A nanobody against an antibiotic biosynthesis monooxygenase

The target was an antibiotic biosynthesis monooxygenase from an FCB group bacterium.

Target sequence: MTENIFWLFEAVIKPGEYDNFKTVMEEMIASTEQEPGTSNYEFFLNADRTVCHIYERYADSDAALTHVGNFGANFAERFMASVEPKKFVVYGPASDPLKEVLDGFGVEYMTPLDGFAK

Starting nanobody, numbered sequentially along the chain: QVQLQESGGGLEQAGDSLRLSCAASGLTFDFYILGWFRQAPGKEREFVAYINSNGNRTYYTNSVKGRFTISRDNAKNTVYLQMNSLKPEDTAVYYCARVIFGLSPVDESEYDYWGQGTQVTVSS

All structures and changes in binding described here were predicted by computer, and none was measured in a laboratory.

In the first trial, swapping in D30N, Y59Q and G102L was predicted to leave the nanobody a weaker binder. None of the original residues had done much at the interface: D30 in CDR1 grazed the target's G106, G102 in CDR3 grazed its F105, and Y59 in CDR2 had no steady partner. The variant could not be placed on the target with confidence, so its contacts are unknown. Glycine fits spaces and backbone angles that leucine cannot, which may have mattered, but the blame cannot be assigned to any one mutation.

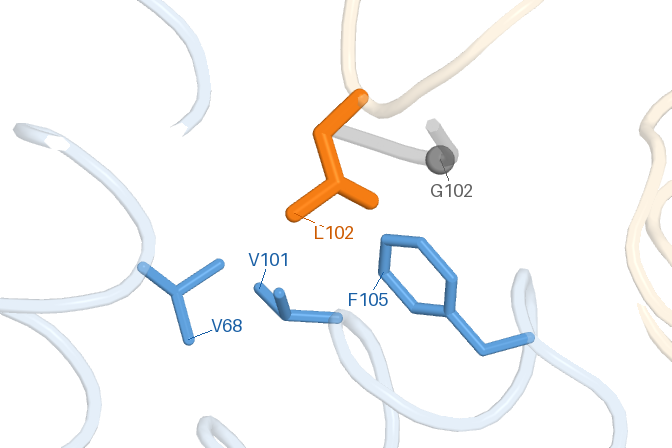
G102L near the target's V68, V101 and F105, with the old side chain in gray, the new one in orange and target residues in blue. In every panel, a dashed line is a polar contact in that particular model; only those that persist from model to model count as bonds in the text.

The second trial combined S53P, R57V and L103F, which lowered predicted affinity relative to the starting nanobody, still the best design so far. In CDR2, S53 had hydrogen bonded to the backbone of the target's F105 and G106, and R57 had formed salt bridges with its E100 and D103. In CDR3, L103 had rested on the target's G72. No reliable pose emerged. Proline cannot donate a hydrogen bond and valine carries no charge, so the loss of polar pairing in CDR2 is a plausible cause.

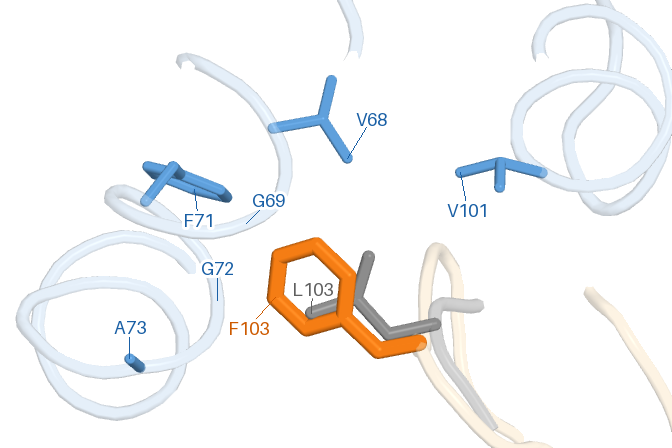
L103F beside target residues including V68, G69, G72 and V101, with the variant superimposed on the earlier design's pose.

Once F31R, S53Q and F101L were made in the third trial, the nanobody was expected to grip the target more loosely. Its F31, in CDR1, had lain against the target's F9, P85, F88 and F105, while its F101, in CDR3, had covered V68, F71, G72, A76 and F105. Both patches are largely nonpolar. Arginine would bring a charge to the first, leucine would cover less of the second, and glutamine would alter the hydrogen bonding available at position 53. The modelled pose was too uncertain to distinguish these effects.

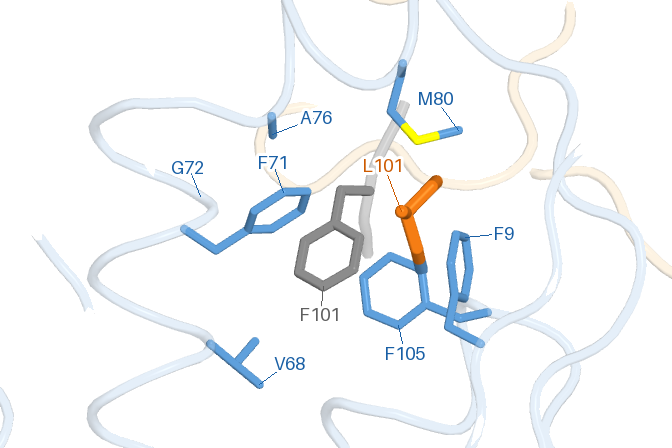
F101L among target residues including V68, F71, M80 and F105.

The fourth trial introduced L27F, F31N and F101W, and the result was computed to be a weaker binder. The nanobody's L27, in CDR1, had only brushed the target's E84. Asparagine at 31 replaced a ring that had packed on nonpolar residues with a small polar amide, and tryptophan at 101 required more room than phenylalanine. Either could have disturbed the fit, although there was no dependable structure in which to check.

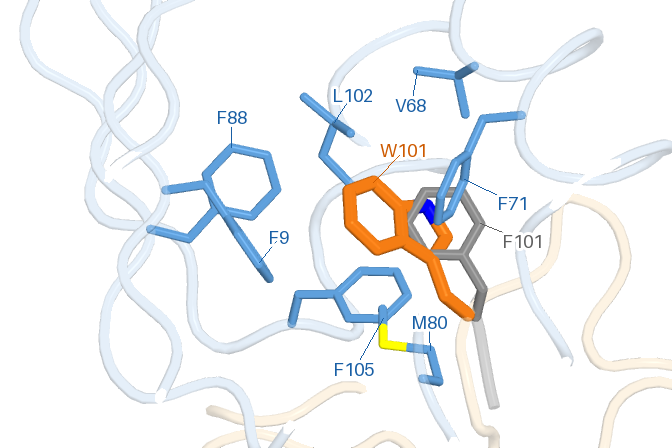
F101W with surrounding target residues, including F9, F71, M80 and F105.

With the starting design still the baseline, the fifth trial's pairing of F31N and F101L lowered predicted affinity. Both mutations removed from the nanobody an aromatic ring that had touched the target's F105, and again no convincing pose was found. Reduced nonpolar packing is a reasonable inference, but the pair did not reveal whether one loss mattered more than the other.

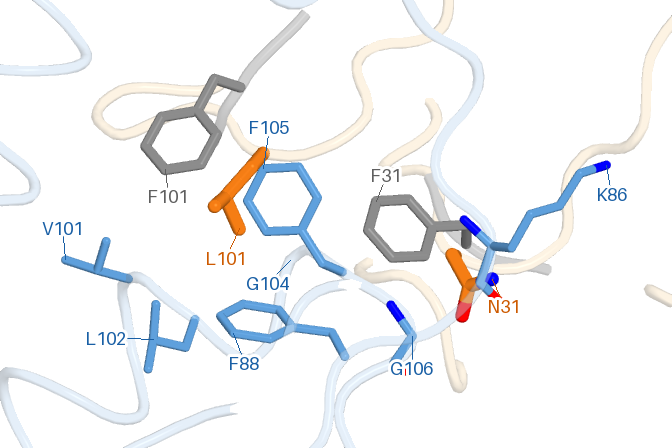
F101L and F31N near target residues including F88, V101 and F105, with the variant overlaid on the earlier design's pose.

After F31Y, R98K and F101N were made in the sixth trial, the modelled grip was looser than that of the best design so far. The nanobody's R98, at the base of CDR3, had made only glancing contact with the target's E84, and lysine kept its charge. Tyrosine kept the ring at 31 but added a hydroxyl in nonpolar surroundings, while asparagine put a polar group at 101, which had faced the target's V68 and F71. Burying polar groups without partners is costly and might explain the result, though the variant's placement remained unresolved.

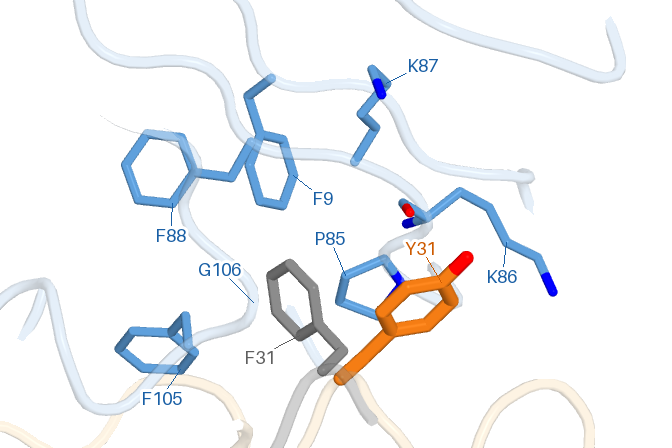
F31Y near target residues including F9, P85, F88 and F105, with the variant overlaid on the earlier design's pose.

In the seventh trial, swapping in S53Q and F101V was predicted to make a stronger binder. The pose shifted. The nanobody's Q53 packed on the target's G104 and F105, giving up the backbone hydrogen bonds that serine had made. Its V101 kept contact with the target's V68, F71 and G72 but did not reach A76 or F105. Elsewhere, the nanobody's N54 gained a hydrogen bond to the backbone of D103 and packed on G104, F31 moved from F105 to M80, and T28 lost its hydrogen bonds to the E84 side chain and the P85 backbone.

A compact nonpolar residue at 101 may have let the nanobody settle differently, but neither mutation was tested alone. S53Q had also appeared in the third trial, a reminder that a group's result says little about each member. Both mutations were carried forward.

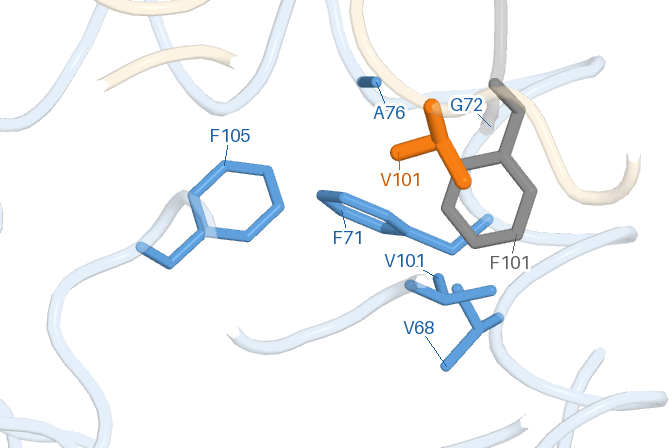
F101V against target residues including V68, F71 and G72, with the earlier binder superimposed on the variant's pose.

Measured against this new best design so far, the eighth trial's N54L, I100L and Y113T sharply lowered predicted affinity. Leucine at 54 could not supply the side-chain hydrogen bonding that asparagine offered to the target's D103 backbone. In CDR3, I100 had packed on the target's A76 and E77, and leucine has the same size but branches at a different carbon. The nanobody's Y113 had no steady target contact. With no trustworthy pose, the changes at 54 and 100 were the more obvious suspects, though neither was isolated.

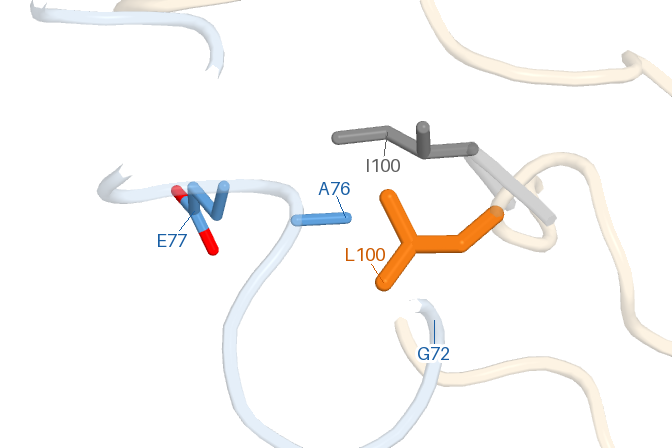
I100L beside the target's G72, A76 and E77.

Once F29Y, R98N and Y113H were made in the ninth trial, the nanobody was predicted to grip far more tightly. Neither F29 in CDR1 nor Y113 in CDR3 had engaged the target steadily. Now Y29 packed on the target's E77 and M80, and H113 hydrogen bonded to E77, while N98 gave up arginine's faint contact with that glutamate. The nanobody's I100 also gained contact with M80 and its V101 with F105, although F31 left M80.

Tyrosine and histidine both combine a flat ring with a hydrogen bond donor, which suits a helix face where a carboxylate lies beside a methionine. Better engagement of that face probably accounted for the gain. All three mutations were kept.

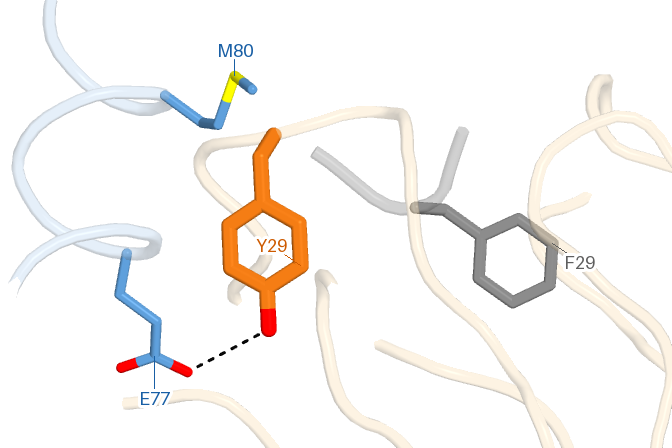
F29Y beside the target's E77 and M80, with the earlier binder superimposed on the variant's pose.

The tenth trial swapped in R57K and L103E, giving a much weaker binder in the prediction. The nanobody's R57 had packed on the target's E100 and D103 and formed a salt bridge with the latter. Lysine retained the charge but lacked arginine's broad, flat end. The nanobody's L103 had by now settled among the target's L65, V68, G69 and V101, a nonpolar patch with little to offer a carboxylate. Glutamate there seems the likelier cause, but the variant had no confident placement to confirm it.

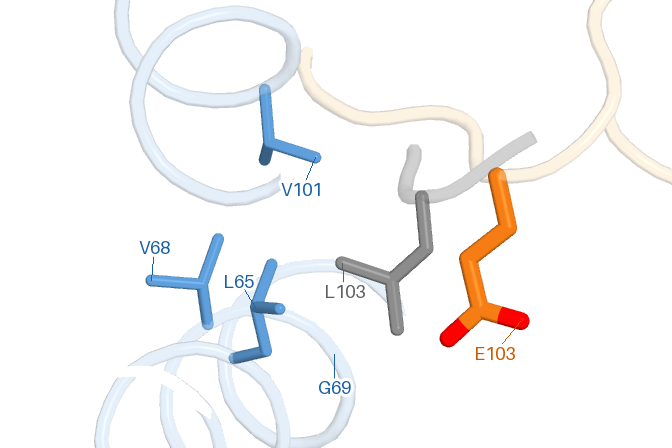
L103E among the target's L65, V68, G69 and V101.

The eleventh trial restored two starting residues through Y29F and V101F, and computed affinity fell far below that of the best design so far. Without the hydroxyl, the nanobody's residue 29 lost its steady contact with the target's E77 and M80. Phenylalanine at 101 kept valine's partners and added the target's G72 and V101, and the nanobody's F31 regained M80. Broader contact at 101 was therefore no guarantee of a better design. The hydroxyl may have held Y29 against the helix, though a cost from the larger residue at 101 could not be excluded.

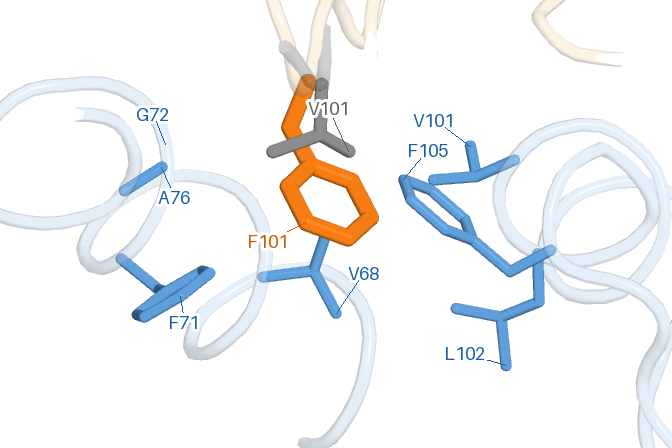
V101F among target residues including V68, F71, G72, V101 and F105.

With I100F alone, in the twelfth trial, the expected grip became far looser. The nanobody's isoleucine had fitted against the helical residues A76, E77 and M80 of the target, and the variant yielded no credible pose. Since phenylalanine is also nonpolar, the likely problem was shape: a wide, rigid ring may not fit where a compact branched chain did.

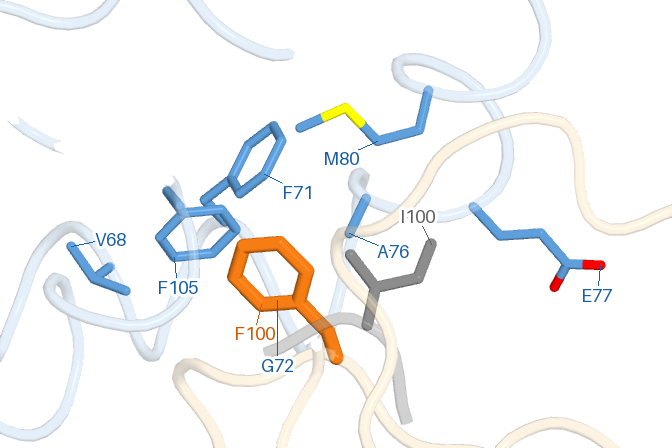
I100F with nearby target residues, including A76, E77, M80 and F105.

In the thirteenth trial, swapping in D30E was predicted to leave the nanobody a stronger binder. Its D30 had lain close to the target's E84, placing like charges together, whereas E30 made no steady target contact. The charge was unchanged, so the longer, more flexible side chain presumably let the carboxylate move away. The gain appeared to come from relieving repulsion, and E30 was carried forward.

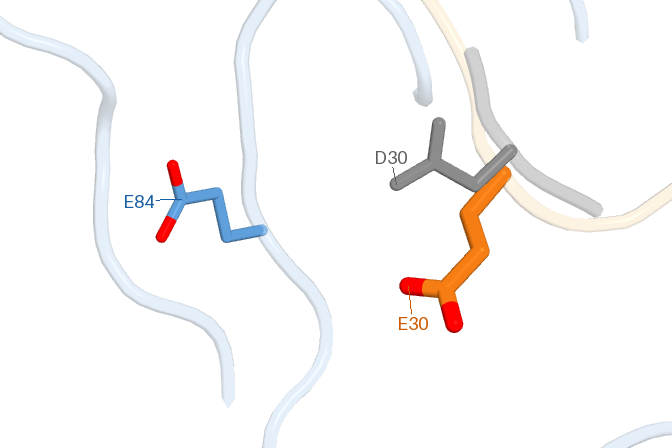
D30E and the target's E84.

Against that baseline, the fourteenth trial's T28I and L103F greatly lowered predicted affinity. In CDR1, T28 had packed on the target's A81 and made a backbone hydrogen bond to K14. Isoleucine lost that bond and spread onto E77 and M80, the very residues with which the nanobody's Y29 now lost contact. The nanobody's Y32 picked up E77, but its E30 came close to E84 and its R57 no longer packed on D103. F103 touched the same target residues as leucine had, L65, G69 and V101. The contacts suggest a disruptive rearrangement of CDR1, without clearing the ring at 103.

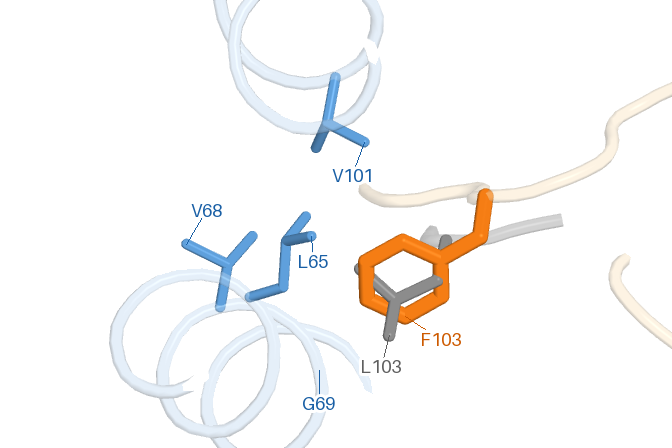
L103F against the target's L65, V68, G69 and V101.

Once I100G was made in the fifteenth trial, the nanobody was predicted to hold the target far more loosely. Isoleucine had linked the target's A76, E77 and M80 with its F105. Glycine removed that side chain and made the CDR3 backbone more flexible, and no reliable pose remained. Together with I100F, and less directly I100L, this suggested a site that needs filling by a side chain of a particular size and shape.

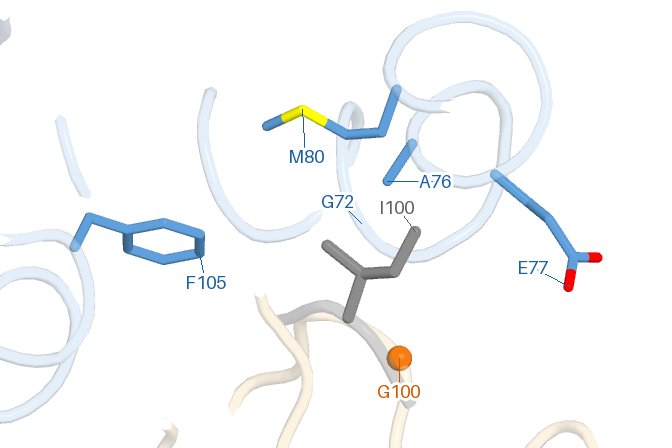
I100G near the target's G72, A76, E77, M80 and F105, with the variant overlaid on the earlier design's pose.

The best design overall came from the thirteenth trial and carried F29Y, D30E, S53Q, R98N, F101V and Y113H. Its modelled interface was confident, and it was predicted to bind far better than the starting nanobody.

Final sequence: QVQLQESGGGLEQAGDSLRLSCAASGLTYEFYILGWFRQAPGKEREFVAYINQNGNRTYYTNSVKGRFTISRDNAKNTVYLQMNSLKPEDTAVYYCANVIVGLSPVDESEYDHWGQGTQVTVSS

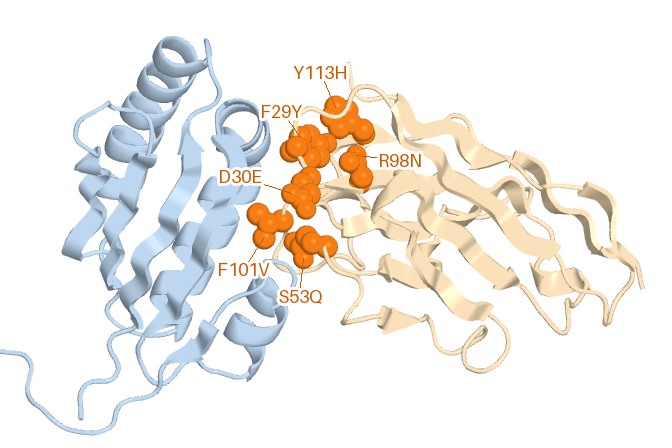
The whole final complex, with the target in pale blue, the nanobody in pale orange and side chains that differ from the start as orange spheres.

For this target, the predictions favor moderately sized aliphatic residues in CDR3: isoleucine at 100 against the target's A76, E77, M80 and F105, valine at 101 against V68, F71 and F105, and leucine at 103 against L65, G69 and the target's own V101. Around the target's E77 they favor rings that can hydrogen bond, supplied in the final model by the nanobody's Y29 and H113. The leading designs also kept T28 near the target's K14 and A81, and F31 on its P85. In CDR2, Q53 and N54 lay along the target loop from D103 to F105, and R57 supplied a positive charge for D103.

The predictions argue against a ring or a glycine at the nanobody's position 100, and against a short acidic side chain at 30, close to the target's E84. They also caution against polar or charged replacements at 31, 101 and 103, bulkier residues at 28, 101 and 103, and loss of the hydroxyl at 29, although those warnings rest on mutations made in combination.